A binder for this site on the HPr kinase/phosphorylase C-terminal domain-containing protein from Spiribacter has to deal with mixed chemistry. A target helix presents leucines and valines right beside glutamates, and the nearby loops add charges of both signs. Covering the greasy side chains is favorable, but stripping water from their charged neighbors is costly unless they get a partner in return.

All structures and effects here come from computational prediction, and no binding has been measured.

Target sequence: MTQIPGTLVSVNGRGILLRGAAGMGKSDTVLMLLRDGHQLIADDAVDVTIAAGQLTGRSPAGTPGLLCLRGPGLFDVTRRFGPEATATSASIDWAVELTRERRPATSQTDWQSVVIAGIRIPQIALSPDRPVAELIQVLEVGTCD

Starting minibinder, 67 residues: MRRRERRLELLRERGRGMSIDELLRLARRTLREIAREGSPNREEDEREVRRVIARALREVLAAEAAQ

Computed backbone of the complex, before any changes:
Amino acid sequence: MTQIPGTLVSVNGRGILLRGAAGMGKSDTVLMLLRDGHQLIADDAVDVTIAAGQLTGRSPAGTPGLLCLRGPGLFDVTRRFGPEATATSASIDWAVELTRERRPATSQTDWQSVVIAGIRIPQIALSPDRPVAELIQVLEVGTCD
Amino acid sequence: MRRRERRLELLRERGRGMSIDELLRLARRTLREIAREGSPNREEDEREVRRVIARALREVLAAEAAQ
């Protein structure tokens, strides 16, 4: 089991790992996805396990669906959106890198994929200035092909 | 089947040269049209539309990364 940085959400039963530096809009993206009826699994750090080539993510130490917001601090997703807005685990199917940088990925990764705990998964880089939550919901369908 | 394929082909052609915002507007409009039609294959039609739009979005994003 490996812990990685990032925020894991579930959209239509598929797990999307949100990556990016602090201030790149991960929490705003999560809030918009929650308003649209999707789920939060883990914020800031994700515990990752692998079985049969499949990545599974969980909240560290069984955190009860807390989301860290810049202003108020910890935000209880279950209290605000109900118990269905959180889940204890989800697959990790693809990733979004939130960045304003134009440069491509390093030689070990490209902007179209990333290696997580030894498993290669699809990745897309998106600027936080874009409608990221809406893009994720459309792109999620195409990524599963 | 011919109507679905014709819709998807027109969608690919119309989506060329569109910005990300335009593609998202096109997706929303097309999905509303499918919902209004009440097709017995609604879910599949919506999924195929999303796949076409997602491919166009990826192409725009890839072109921006190459600049």

The binder meets the target with its second and third helices. Its Ile20, Leu24, Ile53, Leu57 and Leu61 cover a patch that includes target Leu126, Leu135 and Val138. Around the edge, binder Arg28, Arg51 and Glu64 form salt bridges with target Glu134, Asp145 and Arg130, respectively. In each round, a script makes substitutions in the template, meaning the best design so far, and the variant is compared with that template.

## Round 1: A27F

The predicted effect of A27F is positive. Ala27, on binder helix 2, has no lasting contact with the target, whereas phenylalanine reaches target Val138. Binder Arg50 also comes to rest against that valine. The ring probably covers nonpolar surface that a methyl group cannot reach. This variant becomes the template.

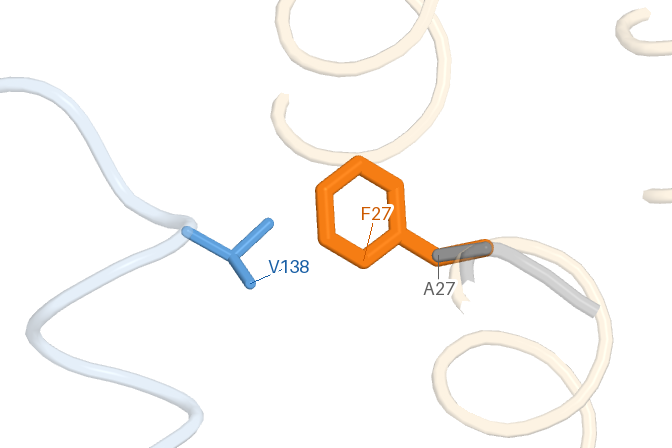
A27F beside target Val138, with the old side chain in gray, the new one in orange and the target in blue. Dashes in these pictures mark polar contacts in a single prediction; the text goes by what most predictions agree on, which may be fewer bonds.

## Round 2: I20V/R50Q

I20V/R50Q has a positive predicted effect. Val20, on helix 2, keeps isoleucine's contacts with target Arg130 and Leu135. On helix 3, the template's Arg50 leans against target Val138 and Glu140. Gln50 instead hydrogen-bonds to Glu140 and to the backbone of Gln137 and Val138, while touching Val138 and Val141. Binder Arg47 also gains a salt bridge to Glu140.

A glutamine amide can both donate and accept hydrogen bonds, so this network is a plausible source of the gain, although neither substitution is tested alone. Both are carried forward.

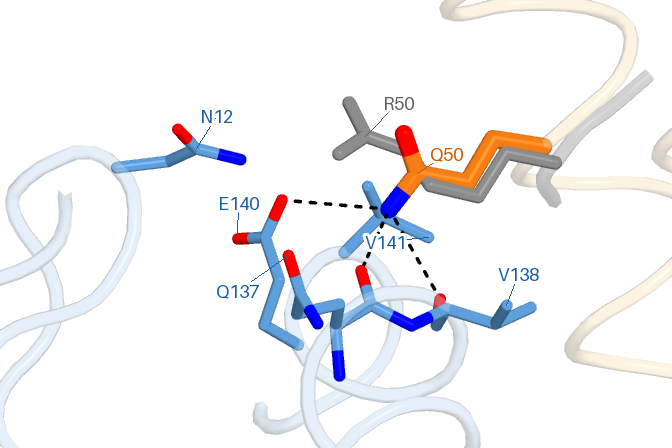
R50Q with target Gln137, Val138, Glu140 and Val141.

## Round 3: L57W

For L57W, the predicted effect is strongly negative. Leu57 of helix 3 sits in the middle of the interface, against target Leu135, Val138 and Leu139. With tryptophan there, the binder can no longer be placed reliably on the target. Both residues are hydrophobic, so the likely problem is the size and rigidity of the indole. The template keeps leucine.

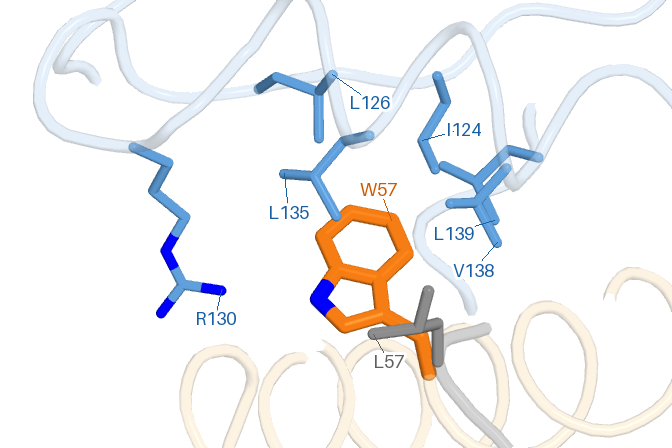
L57W overlaid on the template's pose, near target Leu135, Val138 and Leu139.

## Round 4: L57Y/A66I

L57Y/A66I is also strongly negative in the prediction. Leu57's contacts with the target helix give way to an uncertain binding mode. Ala66, at the end of helix 3, has no stable target contact to lose. Given the tryptophan result, a bulky ring at position 57 is the likelier culprit, and tyrosine also brings a hydroxyl into nonpolar surroundings. Neither substitution is kept.

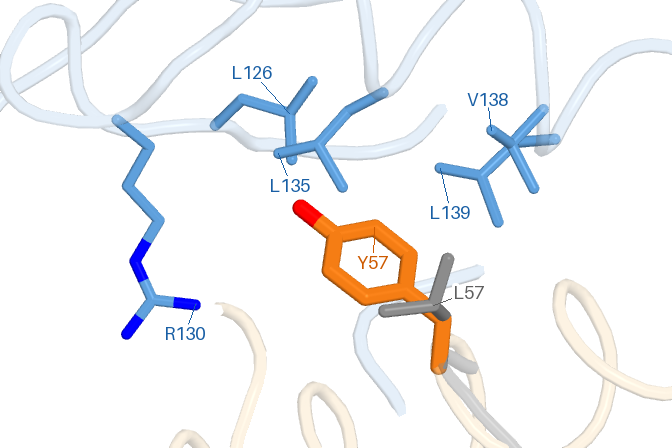
L57Y superimposed on the template's pose, with target Leu126, Leu135, Val138 and Leu139.

## Round 5: L24N/A54V

Making L24N/A54V produces a large negative predicted effect. In the template, Leu24 of helix 2 lies against target Pro131, Glu134 and Leu135, and Ala54 of helix 3 against Val138 and Leu139. The variant has no dependable bound arrangement. Asparagine may be too polar for its site, valine may be too large for its own, or both. The template stands.

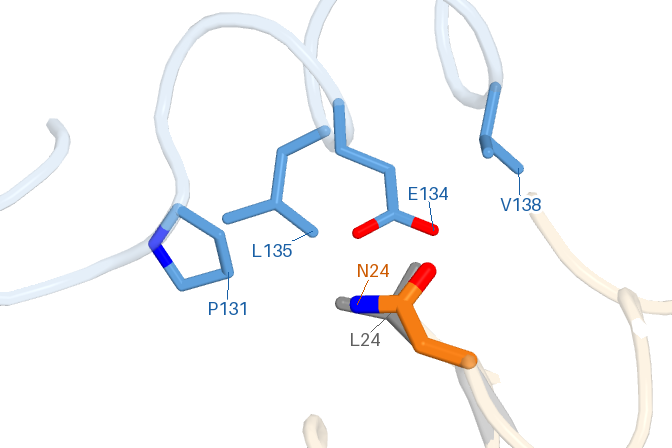
L24N mapped onto the template's pose, beside target Pro131, Glu134 and Leu135.

## Round 6: A54R/L61F

The prediction for A54R/L61F is strongly negative. Arg54 keeps alanine's contact with target Leu139 but loses Val138. Farther along helix 3, Leu61 touches target Leu126, and Phe61 extends this to Ile124 and Leu135. Meanwhile, binder Val20 loses target Arg130, and binder Arg47 loses its salt bridge to Glu140.

The larger side chains may shift the whole binder, so that contacts gained in one place are paid for in another. The pair is discarded.

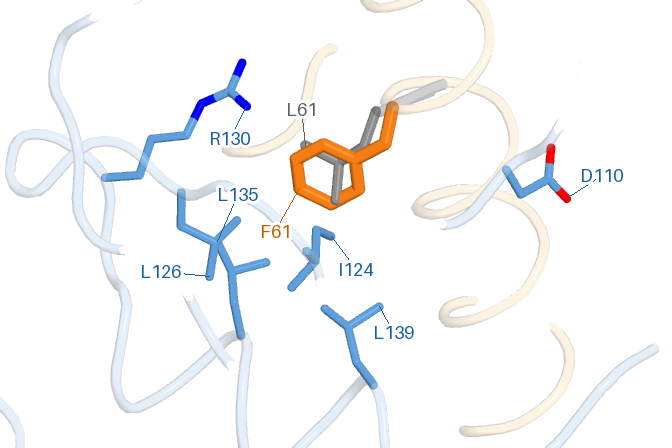
L61F among target Ile124, Leu126, Arg130 and Leu135.

## Round 7: A54V/A65R

With A54V/A65R, the predicted effect is negative by a wide margin. Val54 still touches target Val138 and Leu139. Near the end of helix 3, Ala65 rests against target Arg103, while Arg65 hydrogen-bonds to the backbone of Thr99 and Glu101 and makes a main-chain hydrogen bond with Arg103. Binder Ala66 picks up target Ala105.

However, binder Arg47 loses its bridge to Glu140, and Gln50 loses both its bond to Gln137 and its packing against Val138. One reading is that valine's extra bulk pries this part of helix 3 away. The template is unchanged.

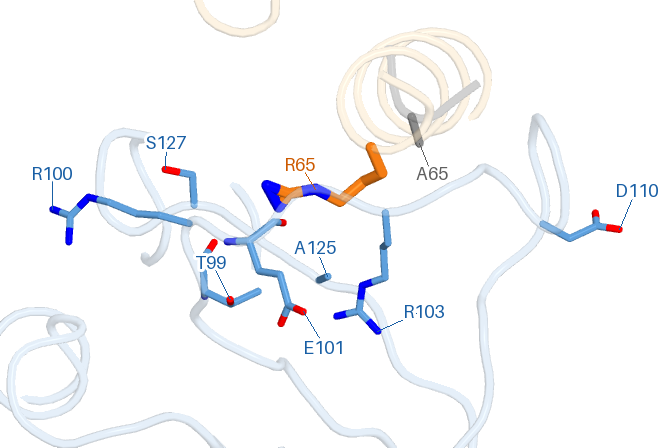
A65R with target Thr99, Glu101 and Arg103.

## Round 8: L61Y/A62Y

L61Y/A62Y gives a strongly negative predicted effect. Tyr61 retains target Leu126 and adds Ile124. Its helix 3 neighbor Ala62 only grazes the target loop from Gln108 to Asp110, whereas Tyr62 lies against Trp111 and Gln112. Binder Asp21 also gains a salt bridge to target Arg130. These added contacts do not explain the result, and the variant is dropped.

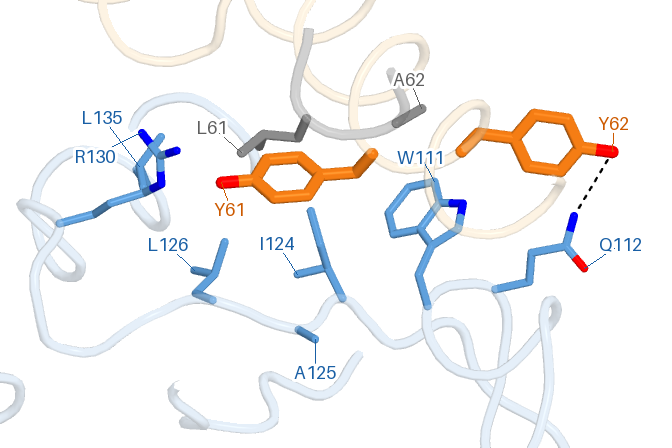
L61Y/A62Y with target Trp111, Gln112, Ile124 and Leu126.

## Round 9: E9A/L57I

E9A/L57I comes out positive in the prediction. Position 9, on helix 1, makes no persistent target contact as either residue. Ile57 keeps target Leu135 and Leu139 but gives up Val138, and the binder's terminal Gln67 gains a backbone hydrogen bond to target Arg102.

Isoleucine has leucine's volume with different branching, which may be why it is accepted where the aromatic rings are not. E9A could contribute through helix stability or overall charge, so the credit cannot be assigned. Both substitutions enter the template.

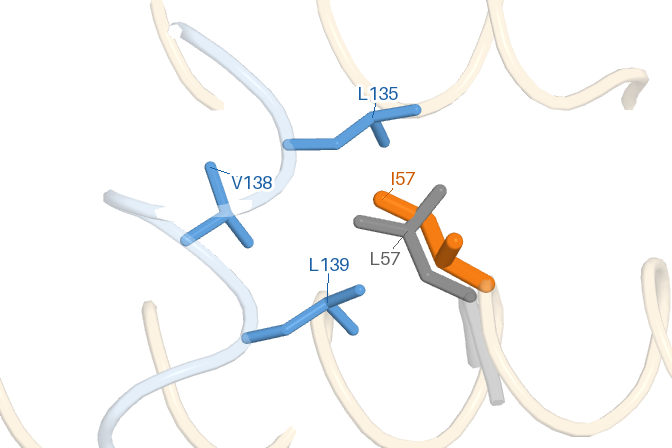
L57I facing target Leu135, Val138 and Leu139.

## Round 10: A54Y/A66D

A large negative predicted effect follows from A54Y/A66D. Ala54 fits against target Val138 and Leu139, while Ala66 has no regular partner, and replacing them leaves the binder's position unresolved. As with valine and arginine, the result suggests little spare room at position 54. Aspartate is also a poor helix former and may add to the cost. Both alanines stay.

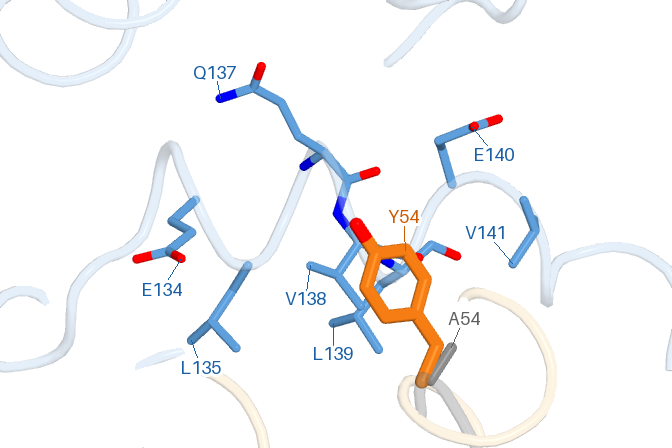
A54Y placed in the template's pose, near target Val138, Leu139 and Glu140.

## Round 11: L24F/R51Q

The predicted effect of L24F/R51Q is strongly negative. In the template, Leu24 contacts target Glu134 and Leu135, and Arg51 of helix 3 contacts Val141. The variant yields no trustworthy complex. Phenylalanine may be the wrong shape for leucine's space, and glutamine removes a positive charge near an acidic stretch of the target. Neither is adopted.

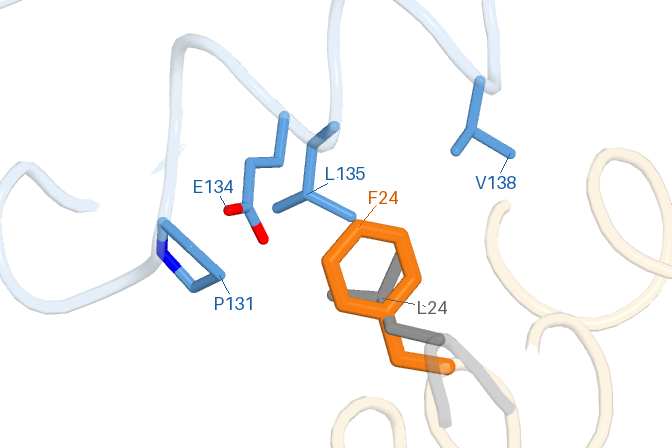
L24F with target Pro131, Glu134, Leu135 and Val138.

## Round 12: L24V/R47A

L24V/R47A is predicted to have a strongly negative effect. Val24 touches target Glu134 and Leu135, as leucine does. Ala47, on helix 3, cannot replace arginine's salt bridge to target Glu140, and binder Gln50 moves its hydrogen bond to that glutamate's backbone. Binder Ile57 gains Val138, while Arg51 loses Val141.

Disrupted pairing around Glu140 is a reasonable explanation, though the shorter valine may also fill its site less well. The template is retained.

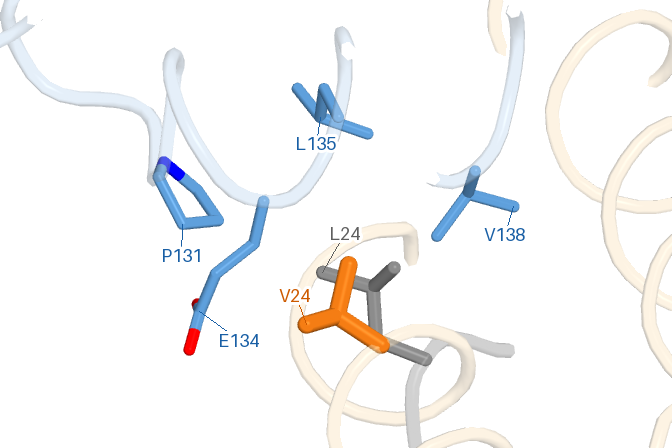
L24V next to target Glu134 and Leu135.

## Round 13: L61R

On its own, L61R has a large negative predicted effect. Leu61 covers Leu126 on a target strand, and with arginine in its place no convincing complex emerges. Here the loss can be assigned to one position. The probable cause is a long, charged side chain on a nonpolar patch, close to the like charge of target Arg130. Leu61 remains.

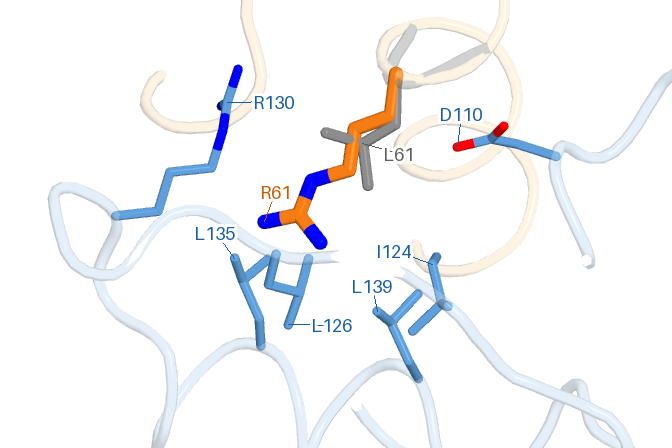
L61R overlaid on the template's pose, with target Ile124, Leu126 and Arg130.

## Round 14: F27I/E64D

For F27I/E64D, the predicted effect is negative, though less severe than in the previous round. Ile27 still touches target Val138. Asp64, on helix 3, preserves the salt bridge to target Arg130 and adds a backbone hydrogen bond to Arg102. The contacts alone therefore do not account for the decline, although smaller side chains might make the same interactions with poorer geometry. The template keeps Phe27 and Glu64.

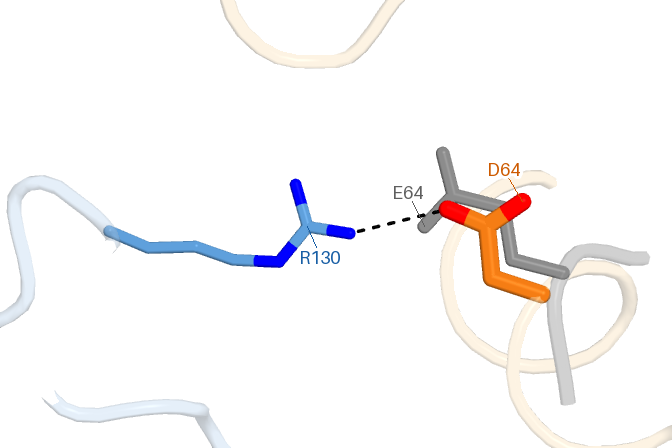
E64D opposite target Arg130.

## Round 15: L24N/E59Q

L24N/E59Q is strongly negative in its predicted effect. Leu24 lies against target Glu134 and Leu135, whereas Glu59 of helix 3 merely brushes Gln108. As in round 5, the variant has no well-defined position on the target. Seeing this with a different partner substitution points toward Asn24, which probably cannot replace leucine's nonpolar surface. The variant is set aside.

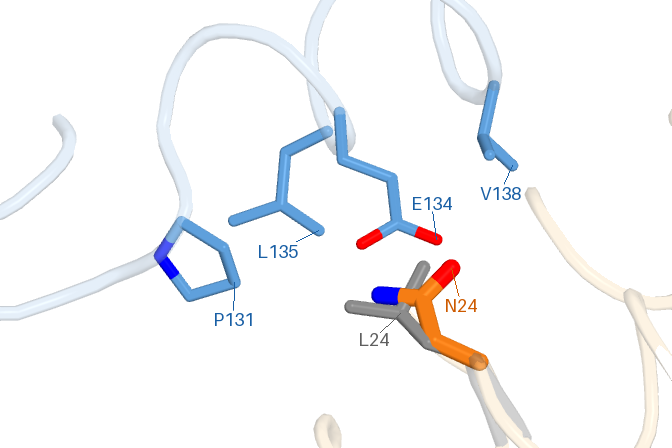
L24N superimposed on the template's pose, near target Glu134, Leu135 and Val138.

## Round 16: L61E/E64K

The prediction for L61E/E64K is heavily negative. The template uses Leu61 to cover target Leu126 and Glu64 to pair with Arg130, and without them the binder's placement is unreliable. Glutamate would put a charge on nonpolar surface, and lysine would turn an attraction into a repulsion. Either could be enough, and neither is carried forward.

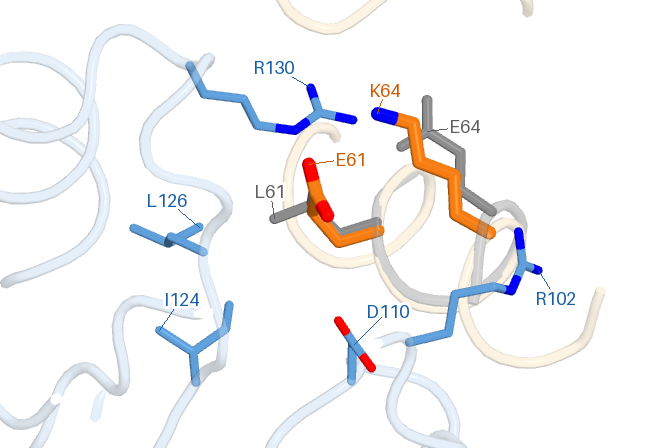
L61E/E64K mapped onto the template's pose, with target Ile124, Leu126 and Arg130.

## Round 17: L61W/A62K

L61W/A62K brings a large negative predicted effect. In the template, Leu61 meets target Leu126, and Ala62 has only glancing contact with Ala105, Gln108 and Asp110. The variant settles into no credible binding mode. Tryptophan may be too bulky, in line with the phenylalanine and tyrosine variants at position 61, but a cost from lysine cannot be excluded. The template holds.

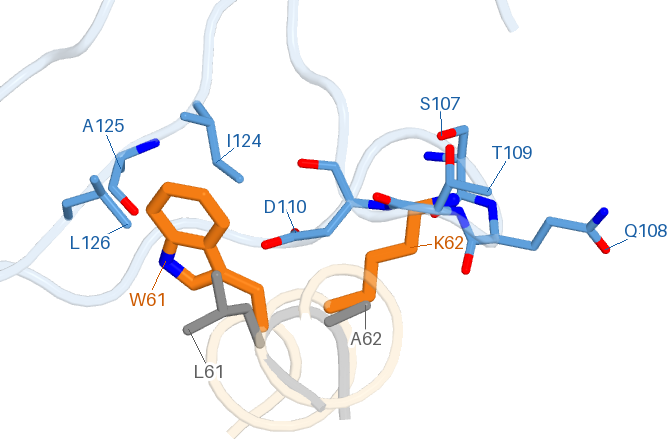
L61W/A62K placed in the template's pose, near target Gln108, Asp110, Ile124 and Leu126.

## Round 18: Q50V/A66E

With Q50V/A66E, the predicted effect is strongly negative. Gln50 hydrogen-bonds to target Glu140 and the backbone of Gln137 and Val138, which a valine side chain cannot do, and the variant's bound structure is uncertain. Ala66 has no consistent contact, so the lost amide is the more obvious explanation. Still, every variant that replaces Ala66 has fared badly, so a contribution there is possible. Both substitutions are rejected.

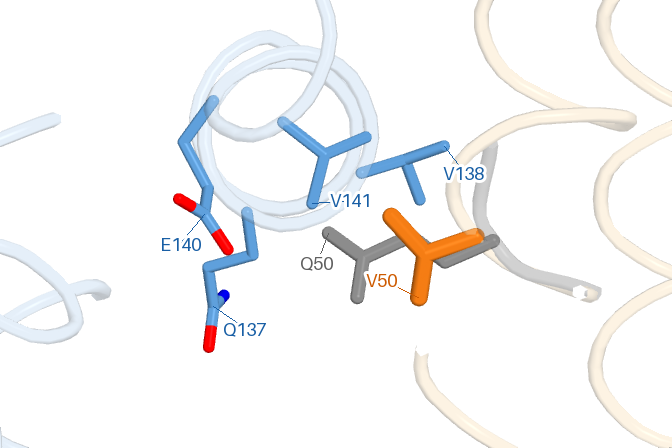
Q50V overlaid on the template's pose, beside target Gln137, Val138, Glu140 and Val141.

## Round 19: R51K/R58I

R51K/R58I has a positive predicted effect. Both positions are on helix 3, and Lys51 keeps arginine's contact with target Val141. Arg58 touches target Trp111 and Leu139, and Ile58 holds these while adding Asp110 and Ile124. Binder Arg55 now forms a salt bridge with Asp110 and a hydrogen bond to the backbone of Thr109, and Arg47 gains contact with Val141.

Isoleucine plausibly suits this largely hydrophobic corner better than arginine and lets the target loop approach Arg55, though its share cannot be separated from that of Lys51. Both substitutions are kept.

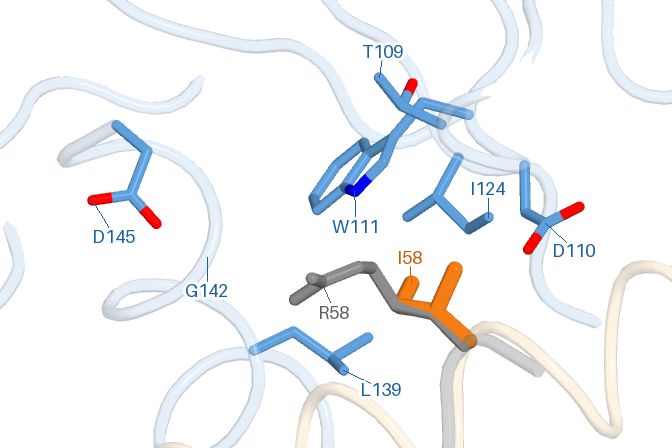
R58I among target Asp110, Trp111, Ile124 and Leu139.

## The resulting design

The best design is the round 19 variant, which carries E9A/I20V/A27F/R50Q/R51K/L57I/R58I. Relative to the start, the combined predicted effect is strongly positive, and the interface is modelled with confidence.

Final sequence: MRRRERRLALLRERGRGMSVDELLRLFRRTLREIAREGSPNREEDEREVQKVIARAIIEVLAAEAAQ

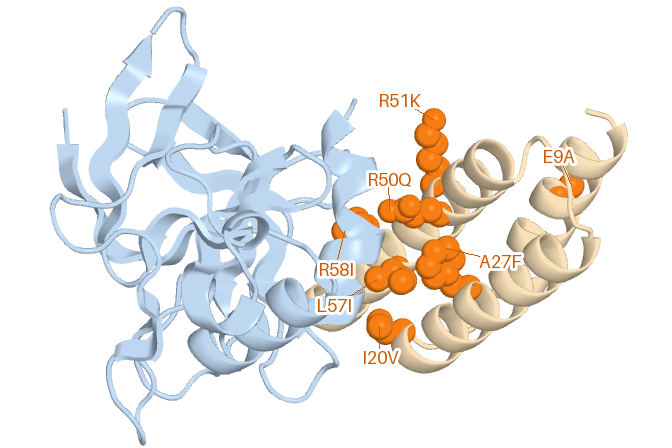
The whole final complex, with the target in pale blue, the binder in pale orange and the side chains that differ from the start as orange spheres.

The predictions favor a closely fitted, mostly aliphatic core. On helix 2, Val20 and Leu24 cover target Leu135, and Phe27 reaches Val138. On helix 3, Ala54, Ile57, Ile58 and Leu61 span the surface from target Val138 and Leu139 across to Trp111 and Ile124. Position 27 benefits from an aromatic ring, position 54 appears to need a very small residue, and positions 24, 57, 58 and 61 do best with side chains of leucine's size.

Around that core, the favored designs give the target's polar groups specific partners. Binder Gln50 supplies an amide for the backbone of the target helix and shares Glu140 with Arg47. Binder Arg28, Arg55 and Glu64 pair with target Glu134, Asp110 and Arg130, respectively.

The predictions argue against aromatic rings at 57 or 61, charge at 61, larger residues at 54, replacing Leu24, and removing the partners of target Glu140. Of these, only L57W and L61R are tested alone, so the rest is inferred from pairs. Extra contacts at the far end of helix 3 do not rescue the variants that gain them, and the favored approach is to fit the core without crowding it while keeping the surrounding hydrogen bonds and salt bridges intact.